Designing a minibinder against adenylate kinase isoenzyme 6

Our target is mammalian adenylate kinase isoenzyme 6. The site is a broad surface of helices, loops and short strands, mixing charged and hydrophobic side chains.

Here is the target sequence: LLVNILLTGTPGVGRITLGKELASISGLKYIDVEEQLFDGYDEEYDCPVLDEDRVVHELDNQMREGGVIVDYHGFGFLPKGWFHIVFVLRTDTNVLCERLETRGYNEKTLTDNIQCEIIQVLYEEATTSHKEEIVHQLPRSIPEELENNVDHIGWKWIEQWIKYHNS

And here is our 82-residue starting binder: MILKEKKLKTGNIVQVLSIEKLSKDSRLITARIKYKNGNYSFLLYYLEKDEKGKWRVKPIYAPKSKKEHYEIIDFVKEVADL

Every structure and binding outcome here is computed, and nothing is measured. A script picks mutations and applies them to the best design so far, which we call the template. All mutations are in the binder, and abbreviated residue names belong to the target unless I say otherwise.

1. We begin with phenylalanine 42 to methionine and alanine 62 to leucine. The phenylalanine, on strand 4, rests against Ile118 and Val121; the loop alanine grazes His73. The prediction: essentially no change in binding. Methionine keeps both partners and leucine leans on His73, suggesting some tolerance for other hydrophobic shapes. The template stays.

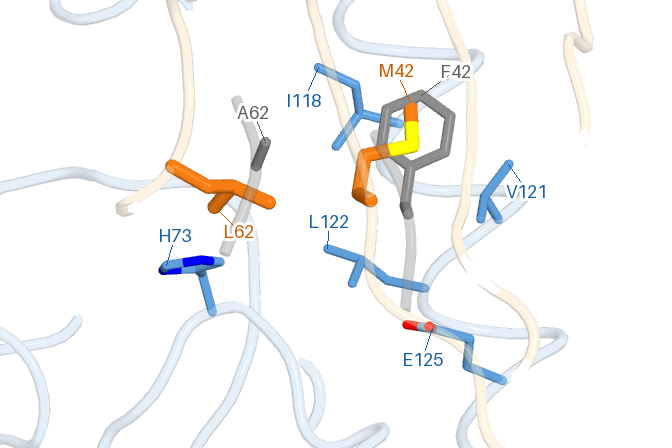
Phenylalanine 42 to methionine and alanine 62 to leucine near His73, Ile118 and Val121, with old side chains gray, new ones orange and target residues blue. Dashes in these pictures mark polar contacts in a single prediction; some don't hold up in repeat predictions, and the text doesn't count them.

2. Next come leucine 28 to valine and leucine 44 to lysine, on strands 3 and 4, both touching Ile114. The pair is predicted to render the binder less potent. Lysine forms a salt bridge with Glu117, but both positions let go of Ile114, so the charge pair probably cannot repay the lost hydrophobic packing.

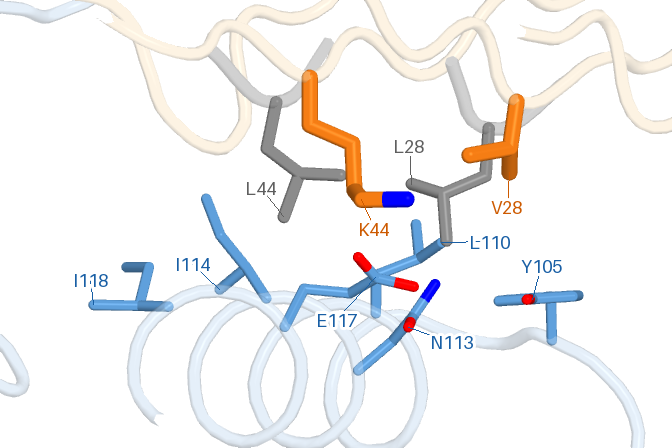
Leucine 28 to valine and leucine 44 to lysine near Leu110, Ile114 and Glu117.

3. Valine 57 to phenylalanine changes a strand 5 residue that brushes Tyr45. With it installed, we expect a roughly equivalent binder. The ring settles against Tyr45, apparently adding little, and we keep the valine.

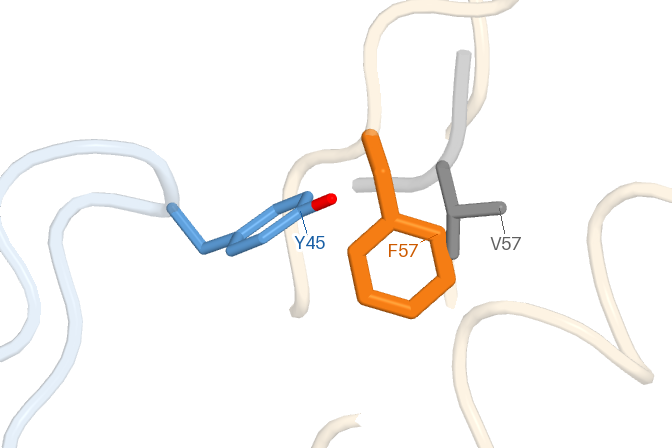
Valine 57 to phenylalanine beside Tyr45.

4. Now take two strand mutations, arginine 32 to threonine and glycine 38 to histidine. The arginine has no steady partner; the glycine skims Lys80 and Ser129. Predicted affinity goes down. Threonine only grazes Val121, and histidine Lys80, which leaves the loss unexplained.

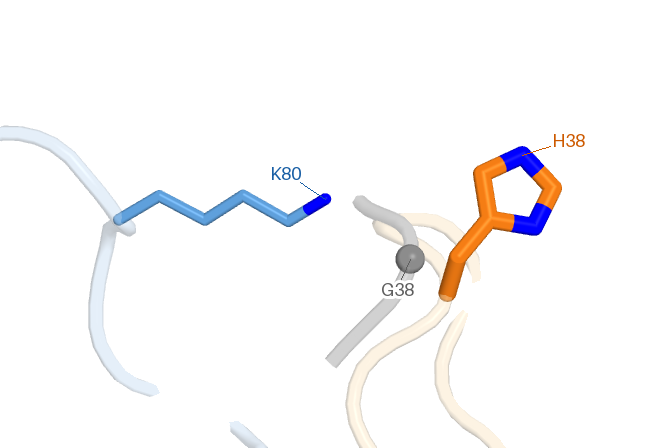
Glycine 38 to histidine beside Lys80.

5. This variant combines proline 63 to serine and histidine 69 to methionine. The loop proline lightly touches Tyr72 and His73; the histidine, in the binder's helix, hydrogen-bonds to Asp42 and contacts Tyr45. The prediction: a worse binder. No reliable bound arrangement emerges. Losing either the hydrogen bond or proline's stiffness could be responsible.

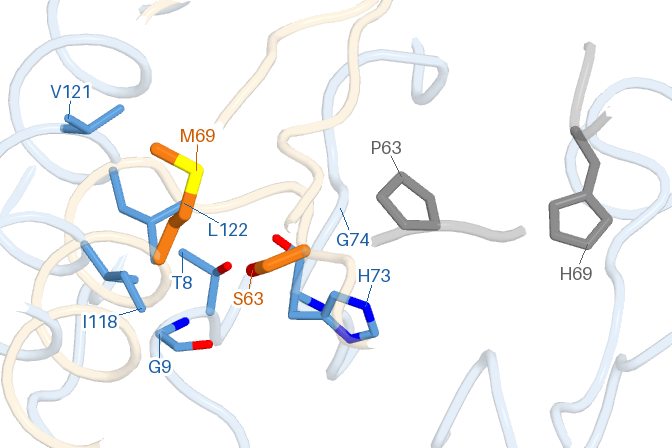
Proline 63 to serine and histidine 69 to methionine, laid onto the template's pose, with His73, Gly74 and Ile118 drawn.

6. We try serine 41 to asparagine and proline 63 to aspartate. The serine, on strand 4, hydrogen-bonds to the Gly76 backbone; the proline brushes Tyr72 and His73. Modelled potency stays about equal. Asparagine bonds to Tyr72 and the backbones of Phe75 and Gly76, and aspartate to Tyr72 and His73. Stripping water from these polar groups may cancel the gain. Neither is kept.

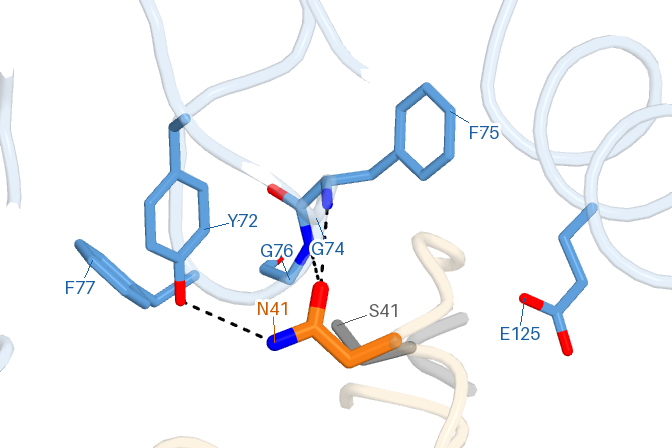
Serine 41 to asparagine near Tyr72, Phe75 and Gly76.

7. Consider leucine 22 to aspartate, on strand 2, and isoleucine 73 to tryptophan, in the helix. The originals lie against Tyr105 and Tyr45, respectively. With both mutations installed, we expect an inferior binder. Its placement is uncertain; perhaps the charge suits an aromatic neighbour poorly, or tryptophan is too bulky.

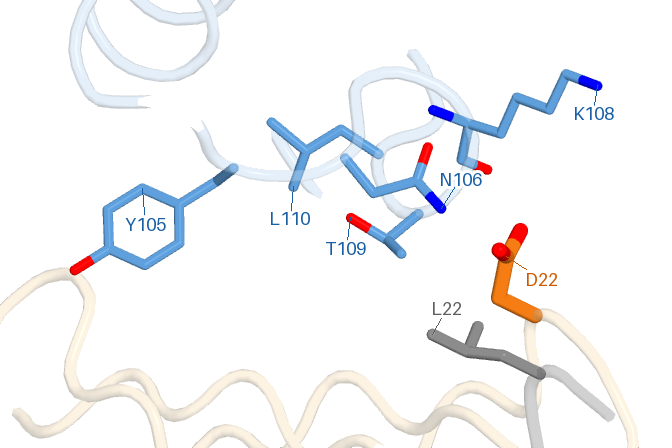
Leucine 22 to aspartate near Tyr105 and Leu110.

8. Next are tyrosine 40 to histidine and serine 65 to threonine. The strand tyrosine contacts Glu125, and the loop serine Glu52. Computed affinity falls. Without a dependable model of the complex, we can only suspect the smaller ring or crowding by threonine's extra methyl group.

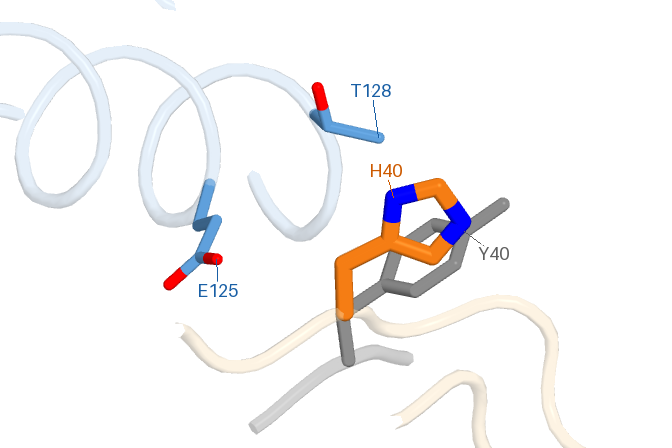
Tyrosine 40 to histidine near Glu125 and Thr128.

9. Here we have tyrosine 35 to tryptophan and asparagine 37 to tyrosine. The original tyrosine, on strand 3, hydrogen-bonds to Glu52 and covers Gly76 and Phe77; the loop asparagine bonds to Gly76 and Lys80. The prediction: weaker binding. The variant cannot be placed with confidence, possibly because larger rings fit poorly against this target loop.

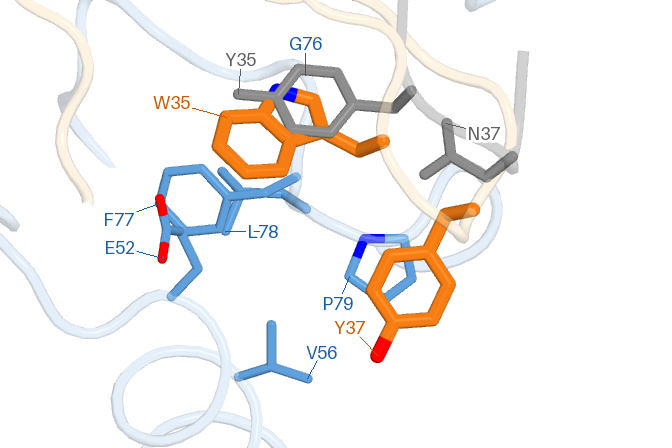
Tyrosine 35 to tryptophan and asparagine 37 to tyrosine near Glu52, Gly76 and Phe77.

10. Lysine 64 to glutamine alters a loop residue that touches Cys47 and Val49 and pairs backbones with Leu50. It is predicted to render the binder more potent, and this becomes our template. Glutamine keeps the Leu50 bond and adds a backbone hydrogen bond with Pro48, so it may help the loop align with the target's strand.

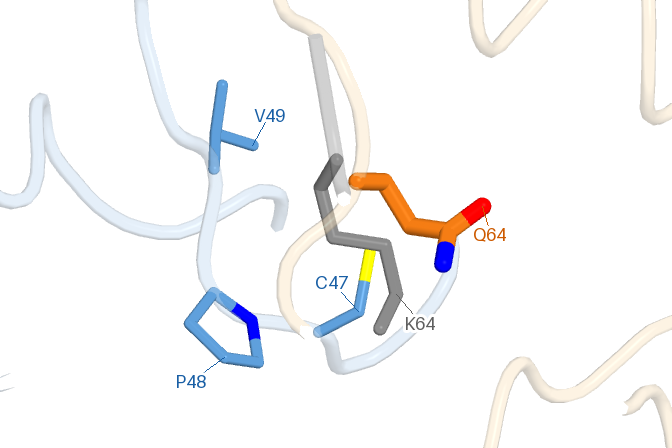
Lysine 64 to glutamine beside Cys47, Pro48 and Val49.

11. Now come asparagine 39 to leucine and serine 65 to histidine. The strand asparagine hydrogen-bonds to Ser129 and the Gly76 backbone, and the serine to Glu52. With these installed, the model gives an inferior binder. Leucine lies against the same patch without those bonds, while histidine adds Leu50, Tyr72 and Phe77 as partners. Lost polar pairing or loop crowding may outweigh the additions.

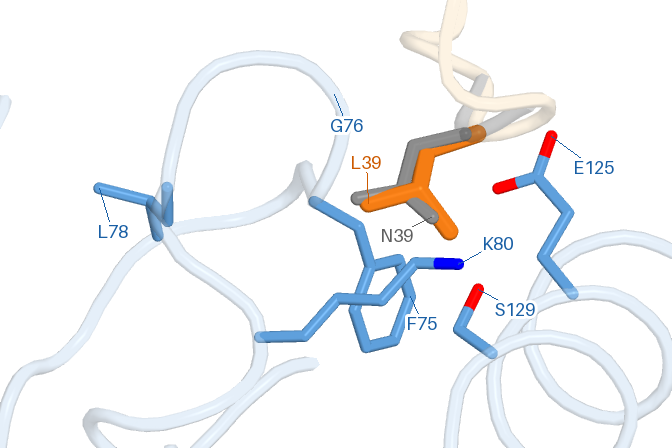
Asparagine 39 to leucine near Gly76, Lys80 and Ser129.

12. Histidine 69 to phenylalanine revisits the helix residue that bonds to Asp42. Predicted affinity drops sharply, and no trustworthy pose emerges. Neither phenylalanine nor the earlier methionine can donate that side-chain hydrogen bond, which suggests it matters.

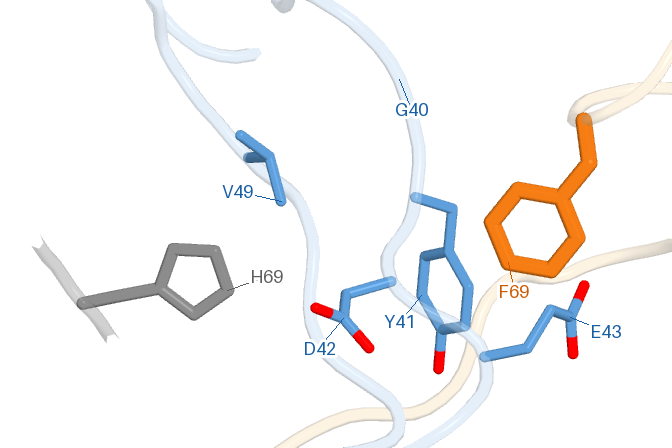
Histidine 69 to phenylalanine, laid onto the template's pose, near Asp42 and Val49.

13. Take lysine 58 to histidine, on strand 5. The lysine forms a salt bridge with Asp46 but also sits against the positive Arg103. The prediction: about the same binding. Histidine retains only Arg103, so lost attraction and relieved repulsion may balance. The template is unchanged.

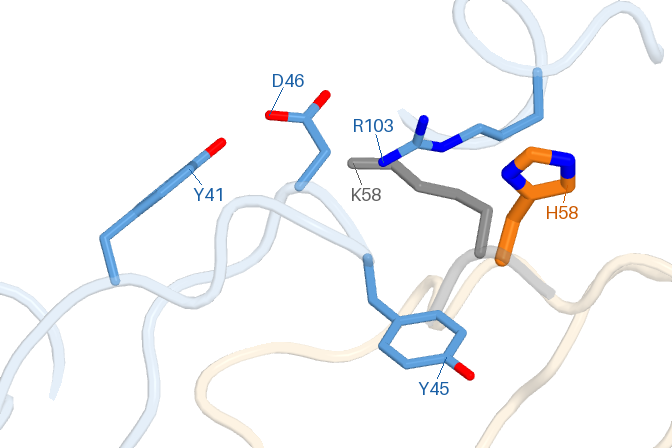
Lysine 58 to histidine near Asp46 and Arg103.

14. We pair lysine 58 to histidine with isoleucine 60 to phenylalanine. The lysine meets Asp46 and Arg103; the isoleucine, on the same strand, rests on Arg99 and Leu100. Together they make the modelled binder more potent, and both are carried forward. Since histidine alone is neutral, phenylalanine probably drives the gain. Its partners are unchanged, but it may fill the space better.

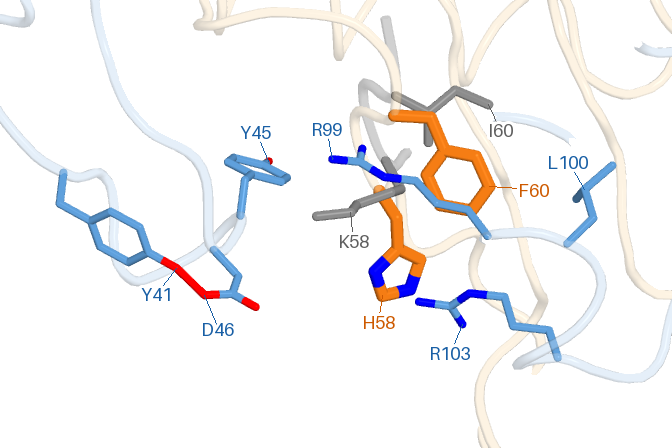
Lysine 58 to histidine and isoleucine 60 to phenylalanine near Arg99, Leu100 and Arg103.

15. Next are serine 41 to glutamine and alanine 62 to proline. The serine now just grazes Gly76, and the alanine contacts His73. With both installed, we expect a superior binder, and it becomes the template. Glutamine hydrogen-bonds to the His73 backbone, while proline keeps alanine's contact. Longer reach or a stiffer loop could explain it; we cannot separate them.

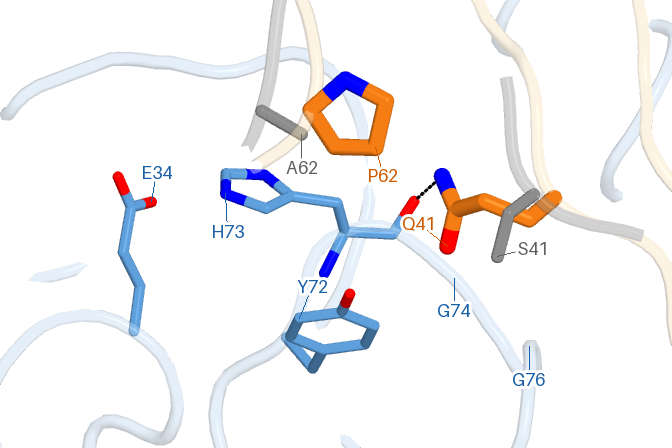
Serine 41 to glutamine and alanine 62 to proline near His73 and Gly76.

16. Phenylalanine 60 to isoleucine restores the starting residue where the ring touches Arg99, Leu100 and Arg103. Computed affinity falls steeply. Isoleucine regains a backbone hydrogen bond to Arg99 but loses Arg103, supporting the idea that the ring's broad surface matters. Phenylalanine stays.

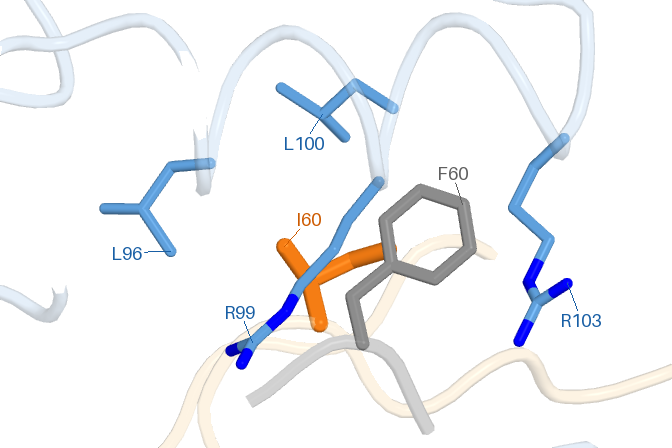
Phenylalanine 60 to isoleucine near Arg99, Leu100 and Arg103.

17. We turn to threonine 30 to asparagine and glycine 38 to serine. The threonine, on strand 3, hydrogen-bonds to Glu117; the glycine skims Lys80, Glu125 and Ser129. The prediction: a worse binder. Both replacements make only glancing contacts. The lost Glu117 bond may be the cause, or position 38 may need glycine's flexibility, since both variants replacing it fare worse.

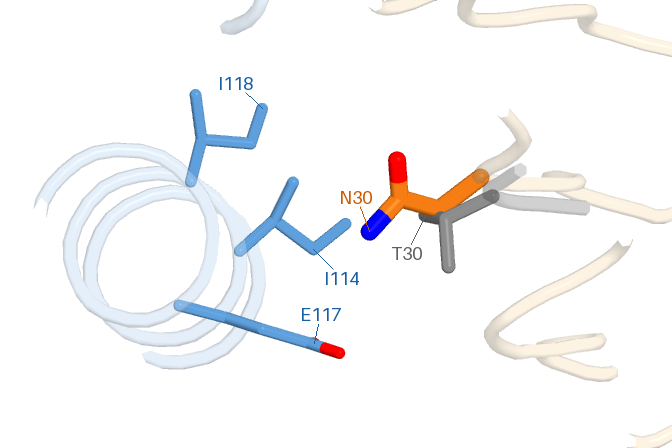
Threonine 30 to asparagine near Ile114, Glu117 and Ile118.

The best design is variant 15, predicted to bind far better than the start, in a confidently modelled complex. This binder has acquired Gln41, His58, Phe60, Pro62 and Gln64.

Its sequence is: MILKEKKLKTGNIVQVLSIEKLSKDSRLITARIKYKNGNYQFLLYYLEKDEKGKWRVHPFYPPQSKKEHYEIIDFVKEVADL

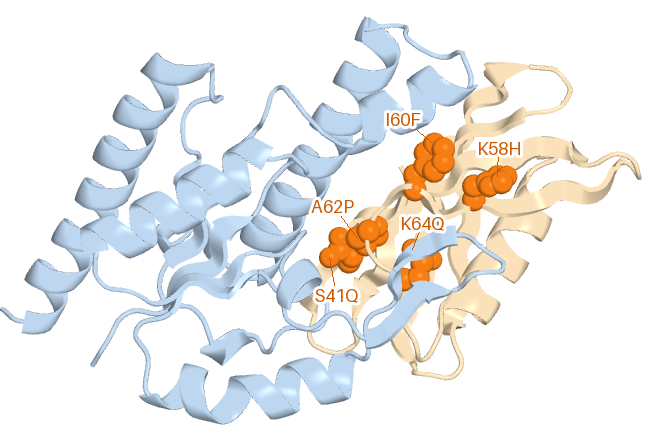
The final complex, with the target pale blue, the binder pale orange and side chains that differ from the start as orange spheres.

So what does this target want? The clearest predictions favor an aromatic ring at binder position 60, against Arg99, Leu100 and Arg103; histidine at 69, bonding to Asp42; and glutamine at 64, where the backbone pairs with Pro48 and Leu50. They also favor the binder's Gln41 and Pro62 together around the target's His73.

More tentatively, because these mutations come in pairs, the predictions favor keeping the binder's leucines at 22, 28 and 44, its tyrosines at 35 and 40, glycine at 38, and compact polar side chains at 30, 37, 39 and 65. They argue against putting charges into hydrophobic contacts, adding large rings beside the target's Gly76 loop, or replacing hydrogen-bonding side chains with greasy ones. Extra contacts alone do not ensure better predicted binding.